# Shaping a nanobody against a cellobiose-specific IIB protein

The target was the cellobiose-specific IIB component of a phosphotransferase system (PTS) from Bacillaceae, or possibly one domain of it. Bacteria use these systems to phosphorylate sugars as they import them.

Target sequence: MKRILLACSAGMSTSMVVSKMKKAAETLGEEYYIYAIPEGAIEEELQAHHDEVVVIMLGPQVRFARRATEKRAAPYGIPVDVMDVRLYGTADGEKLLQKALQLAKQRQ

The site lay mostly on helices. One stretch of the target supplied E39, G40, A41, E43, E44 and Q47, and another supplied F64, A65, R67, A68, K71 and R72. Strand residue P38 and loop residues A10 and G11 completed it.

The binder was a 118-residue nanobody, numbered here sequentially along the chain, with no antibody numbering scheme.

Starting sequence: EVQLQESGGGLVQAGGSLRLSCAASGSISSALSMGWYRQAPGKQREVVAVIYRDGSTAYVDSVKGRFTISRDNAKNTVYLQMNSLKPEDTAVYYCNVLRPGRGVKFEWGKGTLVTVSS

A model of the two together, with the target as the first chain:
């Protein structure tokens, strides 16, 4: 039900990060829909699912879109952050999930 | 599928301006985003500018204030106005489009070379 929305750049794959974050969430016994979309699709995704999205995590390659994404997410109180480049590059699903959940709890 | 063709590249002196165009073979009115990327020799392709369906834009910091992305849906064309060009802007410039639908798909152009001399 609750959604953790990851966003990636054109031509980049985030599937390994998604897989590792899903595994970490299962270990914690928590139910999250963790998925990735292209950064340009975020507005359409929020129009459809903003009630369920609890956090948006941008890949390091789409850092340039942070402010635009924050502006789009602000009416819904959804926090936005950029994934750490080292955590993203090593697909550290546990630490990325921890950061996503910390942000989701901050409420905006 | 939509095919993309860039034009407007060339040689220009530092401080000069160029306007790049990217013509699409089909409608871009439903595109979720369109963007310009560049690749300098020996470097990875990097984002330059993106324009979203709602008309808002985002730029990499190194080009903010100098470059402007815009689109004309009636002409199926996206533009990059490049002012105050610097030698470090030398690269092959590519446009892309992100179209909605199952599997959300990127289409890429073939690129146009921009060379900025000092």
């Amino acid at each position: 039900m609750k959604r953790i929305l990851l966003a990636c750049s054109a031509g980049m794959s985030t599937s390994m990060v998604v897989s590792k974050m899903k595994k970490a969430a299962e270990t914690l016994g928590e139910e999250y829909y963790i998925y990735a979309i292209p950064e340009g699709a975020i507005e359409e995704e929020l129009q459809a699912h903003h009630d369920e999205v609890v956090v948006i995590m941008l890949g390091p390659q789409v850092r340039f879109a942070r402010r635009a994404t924050e502006k789009r997410a602000a009416p819904y109180g959804i926090p936005v952050d950029v994934m750490d480049v080292r955590l993203y590059g090593t697909a550290d699903g546990e630490k990325l999930l921890q950061k996503a959940l910390q942000l989701a709890k901050q409420r905006q | 599928e939509v095919q993309l063709q860039e034009s407007g590249g060339g040689l220009v002196q530092a401080g000069g301006s160029l306007r790049l165009s990217c013509a699409a073979s089909g409608s871009i009115s439903s595109a979720l985003s369109m963007g310009w990327y560049r690749q300098a020799p020996g470097k990875q392709r990097e984002v330059v500018a993106v324009i979203y369906r709602d008309g808002s834009t985002a730029y990499v910091d190194s080009v903010k204030g100098r470059f402007t992305i815009s689109r004309d849906n009636a002409k199926n064309t996206v533009y990059l106005q490049m002012n105050s060009l610097k030698p470090e802007d030398t690269a092959v410039y590519y446009c892309n489009v992100l179209r909605p639908g199952r599997g959300v798909k990127f289409e890429w152009g073939k690129g146009t070379l921009v060379t900025v001399s000092s």

Nothing was measured: every structure and outcome below is a prediction. Each variant was built on the working design, the best so far, and compared with it. At first that was the starting nanobody, which the model could not place reliably on the target.

## Y52N

The Y52N variant was predicted to bind less strongly and was dropped. It traded a large aromatic ring in the binder's CDR2 for a short polar amide. Neither version had a dependable pose, so no particular lost contact could be blamed.

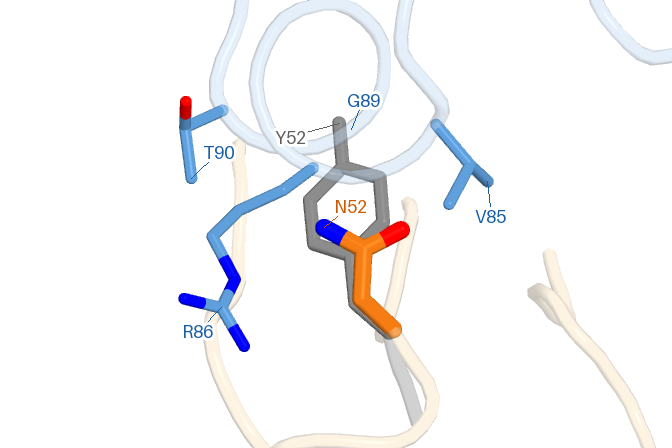
Y52N with target V85, R86, G89 and T90, the old binder laid onto the new pose; the old side chain is gray, the new one orange and the target's residues blue. Each close-up shows one of several predicted models, with close polar atoms joined by dashes; only those that persist from model to model count as bonds in the text.

## R53Y

With R53Y in place, predicted binding fell, and arginine stayed. The substitution removed a positive charge from CDR2. That could matter near the target's glutamates, but the placement remained too uncertain to tell.

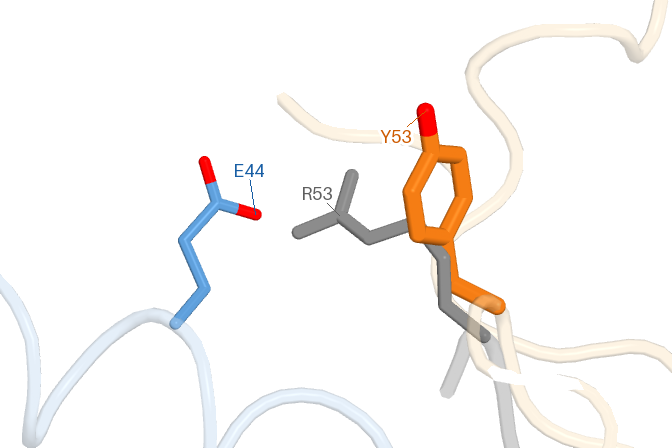
R53Y with target E44.

## Y52D

With Y52D, modelled binding weakened, so it was discarded. The pose was again unresolved. Aspartate and asparagine are similar in size and both fared worse, hinting that the loss of tyrosine mattered more than the added charge.

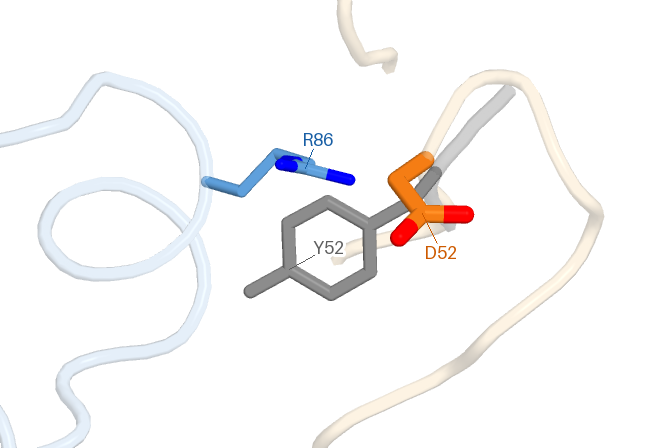
Y52D with target R86, the old binder laid onto the new pose.

## L98E

Basically, L98E pushed predicted binding downward, and it was not kept. It put a carboxylate in place of a hydrophobic CDR3 side chain. Such a charge is costly to bury without a partner, though no reliable pose showed whether that happened here.

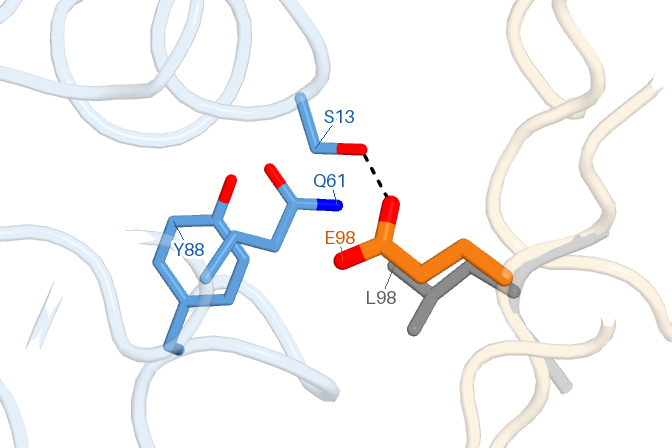
L98E with target S13, Q61 and Y88, the old binder laid onto the new pose.

## N96F

Computed affinity following N96F turned out lower, and asparagine remained. A small polar residue at the base of CDR3 became a bulky nonpolar one. With the binder still unsettled, contacts offered no explanation.

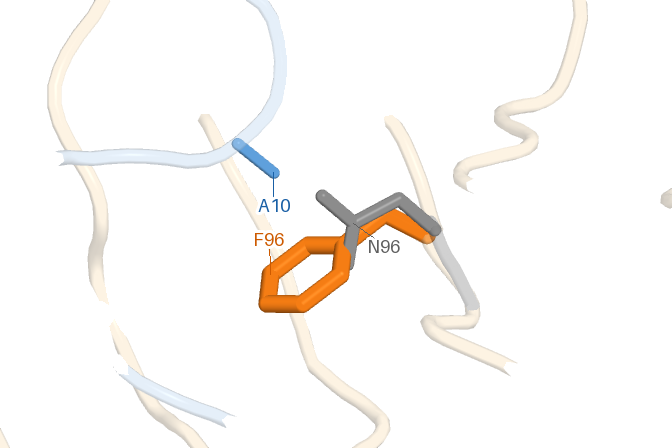
N96F with target A10.

## S56R

With S56R, the binder was predicted to hold the target about as firmly, and the working design did not change. The long, positively charged side chain in CDR2 did nothing evident to settle the pose.

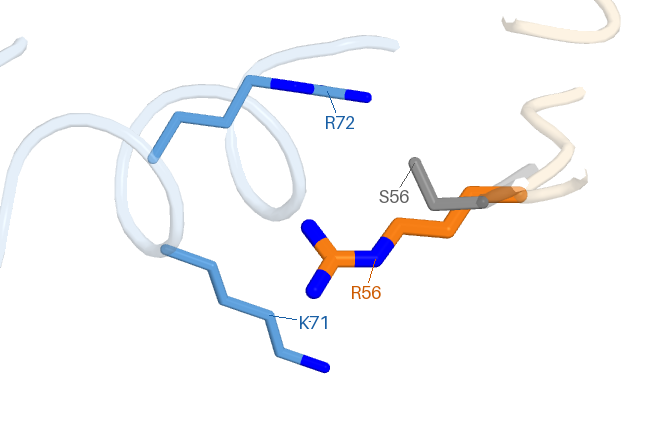
S56R with target K71 and R72.

## L98F

The L98F variant was expected to bind less strongly and was set aside. It kept this CDR3 position hydrophobic but added a rigid ring. Since glutamate had also fared worse, leucine's shape may have mattered along with its greasiness, though there were no trustworthy contacts to check.

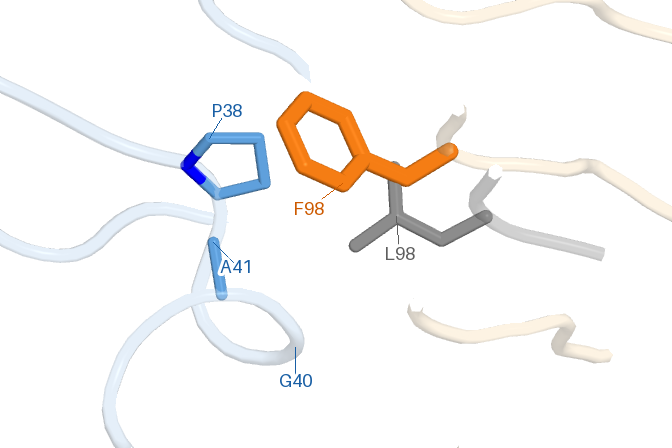
L98F with target P38, G40 and A41.

## L32Y

With L32Y in place, computed binding dropped, so leucine was retained. Tyrosine brought extra bulk and a hydroxyl to CDR1. The complex stayed ill-defined, leaving the cause open.

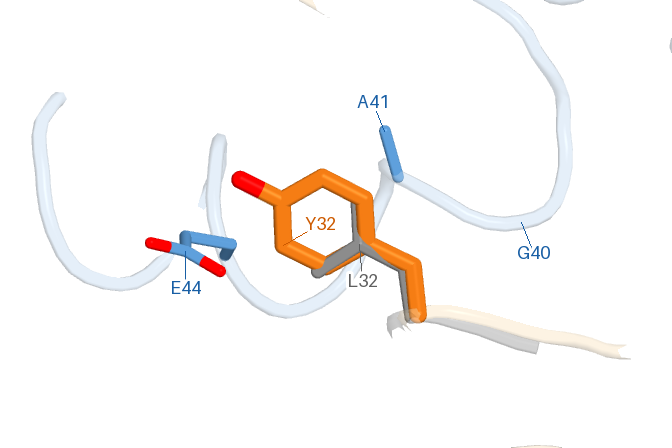
L32Y with target G40, A41 and E44.

## A58V

With A58V, predicted binding weakened, and the variant went no further. Valine added a branch to a very small CDR2 side chain. Crowding was conceivable, but the uncertain pose could not confirm it.

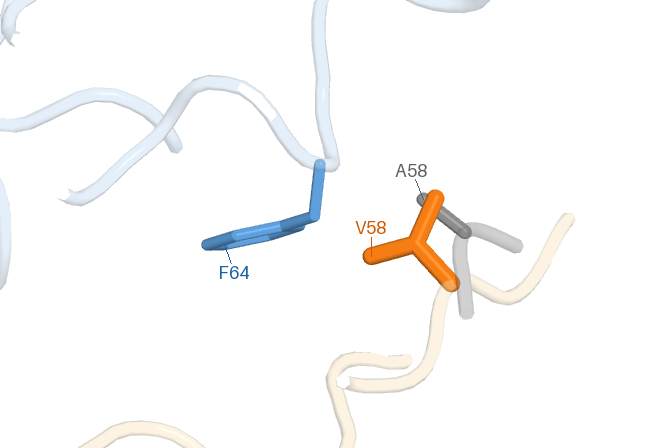
A58V with target F64.

## S33R + Y52F

Together, S33R + Y52F pushed modelled binding downward, and neither was kept. One put a large cation into CDR1, while the other removed the hydroxyl from the CDR2 tyrosine. No clear pose emerged, and either substitution could have been responsible.

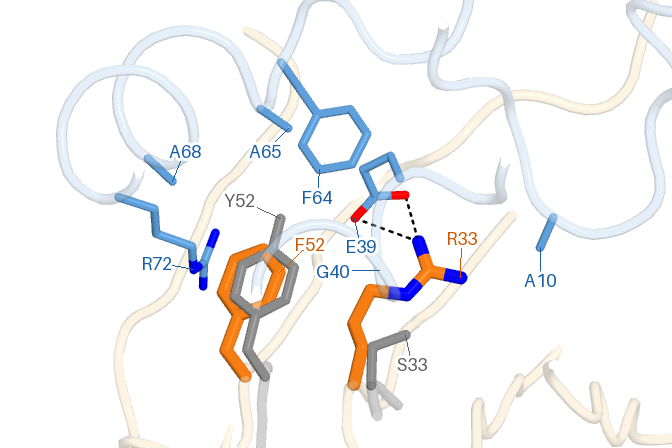
S33R + Y52F with target A10, E39, G40, F64, A65, A68 and R72.

## V104A

Predicted affinity following V104A turned out much higher, and this variant became the working design. For the first time, the nanobody took up a well-defined position on the target. Yet the binder's new A104, in CDR3, only grazed target P38.

So faint a contact hardly explained so large a gain. One possibility is that valine's branched side chain had obstructed the approach or favored a different loop shape, and trimming it let the rest of the binder settle.

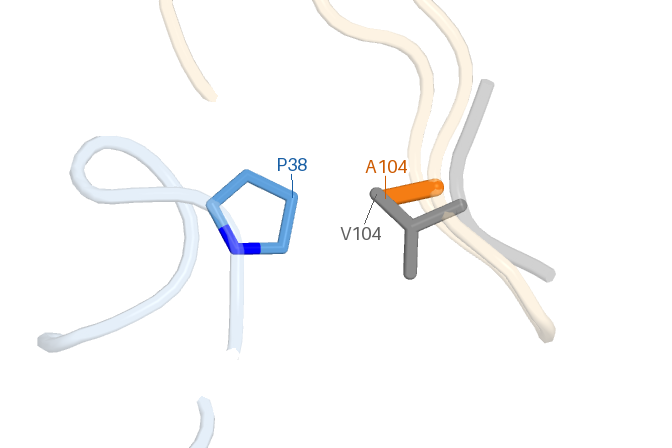
V104A with target P38.

## Y59W

With Y59W, the binder held the target more firmly in the prediction, and the substitution joined V104A in the working design. At this position at the end of CDR2, both tyrosine and tryptophan merely brushed target F64. Elsewhere, binder R53 lost a salt bridge with target E44.

Tryptophan offers a broader aromatic surface, but these contact changes did not account for the improvement.

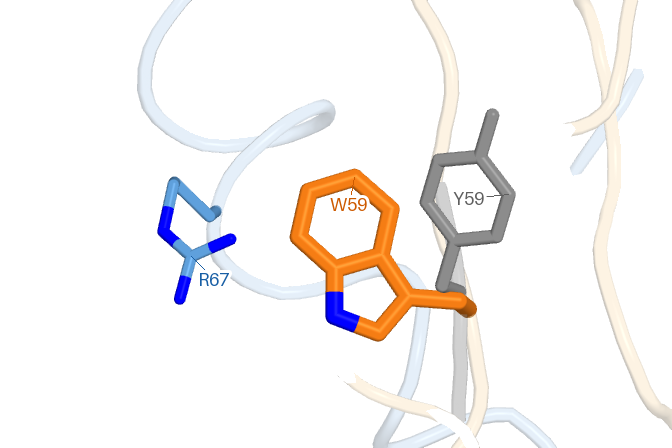
Y59W with target R67.

## Y52K

The Y52K variant was predicted to bind far less strongly and was rejected. In the working design, binder Y52 hydrogen-bonded to target E39 and lay against both E39 and G40. With lysine there, the whole pose became uncertain again.

A positive charge might seem a natural partner for E39. But glycine has no side chain and leaves backbone exposed, which a flat ring can cover better than a flexible chain. Tyrosine probably supplied that fit and a hydrogen bond at once, consistent with the poorer results for asparagine and aspartate.

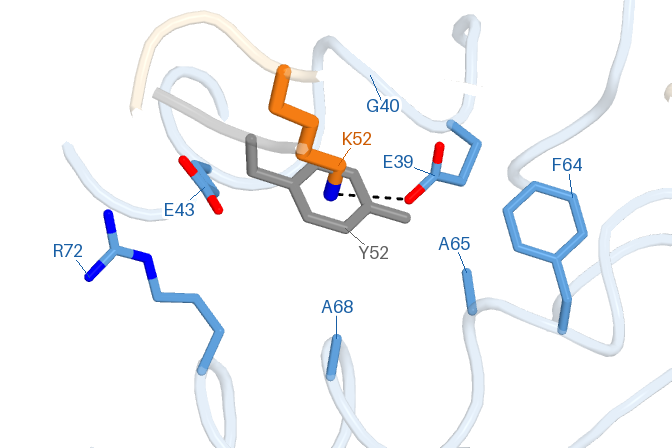
Y52K with target E39, G40, E43, F64, A65, A68 and R72.

## S33A + S56L

With S33A + S56L in place, predicted binding rose sharply, and both entered the working design. In CDR1, A33 skimmed target G40 just as serine had. In CDR2, S56 had hydrogen-bonded to target R72, whereas L56 nestled against A68 and K71. Nearby, the backbone of binder T57 gained a hydrogen bond to target R67, and binder W59 came to rest against the same arginine.

Leucine plausibly suited this patch because alanine's methyl group and lysine's hydrocarbon stem form a nonpolar surface among the charges. Arginine at binder position 56 had made little difference, though in a design with no settled pose. The contact changes clustered around L56, but neither substitution was tested alone, so the credit belongs to the pair.

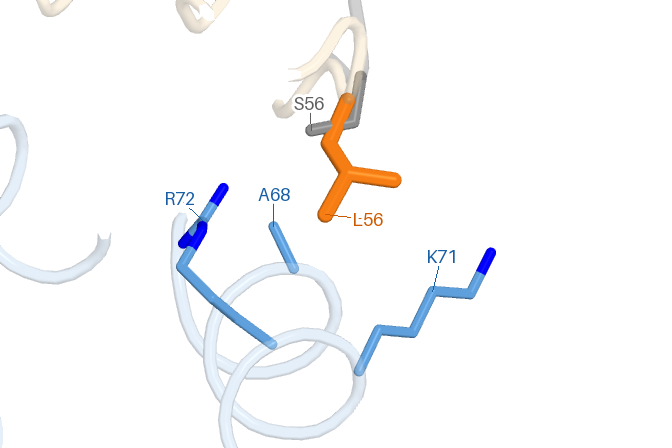
S56L with target A68, K71 and R72.

## D54T

With D54T, computed binding weakened, and aspartate stayed. Binder D54, in CDR2, had leaned against target E43 and formed a salt bridge with target R72. Threonine kept the contact with E43 and added a hydrogen bond to it, but could not replace the salt bridge. Binder R53 also lost its own salt bridge with E43.

The new hydrogen bond apparently did not make up for the broken charge pairs. Adjacent positive and negative binder residues seemed well suited to this spot, where the target's acidic and basic stretches meet.

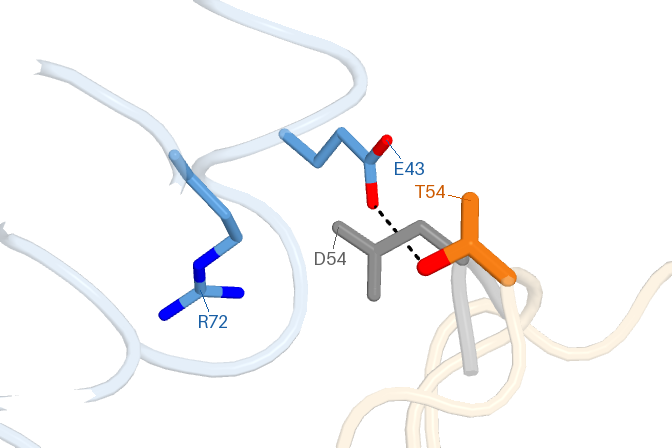
D54T with target E43 and R72.

## N96H

Basically, N96H left predicted binding about where it was, and it was not adopted. Neither asparagine nor histidine kept up a contact with the target from the base of CDR3. Phenylalanine's earlier poor showing suggested that even a position outside the interface might not accept every side chain.

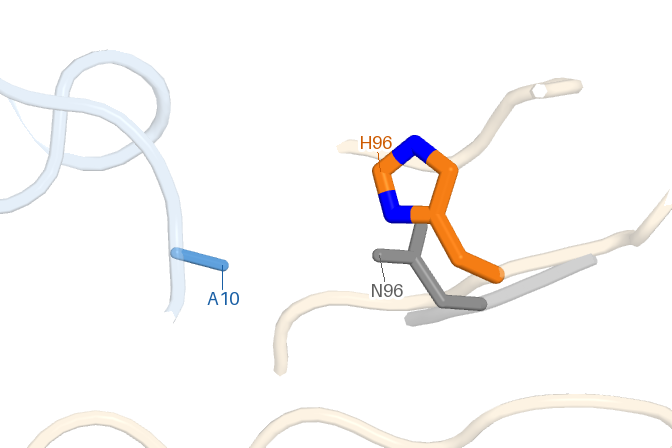
N96H with target A10.

## The final design

The best design overall carried S33A + S56L + Y59W + V104A. It was predicted to bind far better than the starting nanobody, with a confidently modelled interface.

Final sequence: EVQLQESGGGLVQAGGSLRLSCAASGSISSALAMGWYRQAPGKQREVVAVIYRDGLTAWVDSVKGRFTISRDNAKNTVYLQMNSLKPEDTAVYYCNVLRPGRGAKFEWGKGTLVTVSS

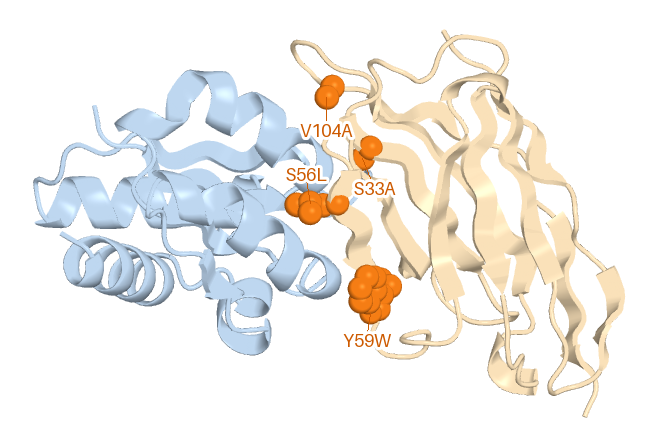
The whole final complex, with the target pale blue, the binder pale orange and the side chains that differ from the start as orange spheres.

## What this target wants from a binder

The predictions favored an interface carried largely by the binder's CDR2. Tyrosine at 52 covered target E39 and G40 and hydrogen-bonded to E39. A positive side chain at 53 paired with target E43, and a negative one at 54 with target R72. Leucine at 56 met target A68 and K71, while the T57 backbone and the ring of W59 engaged target R67.

Nonpolar binder residues filled in around these. V47, V50 and A58 gathered at target F64, L32 lay against A41 and E44, L98 against G40 and A41, and F106 against A10 and P38. Alanine was strongly favored over valine at binder position 104, and alanine at 33 was supported only in combination with L56.

The clearest things to avoid, by these predictions, were replacing binder Y52 with a charged or small polar residue and giving up the charge on D54. Tyrosine at 32 or 53, valine at 58, phenylalanine at 96 or 98, and glutamate at 98 were also disfavored, although those were tested before the binder had a defined pose and are weaker guides to this site.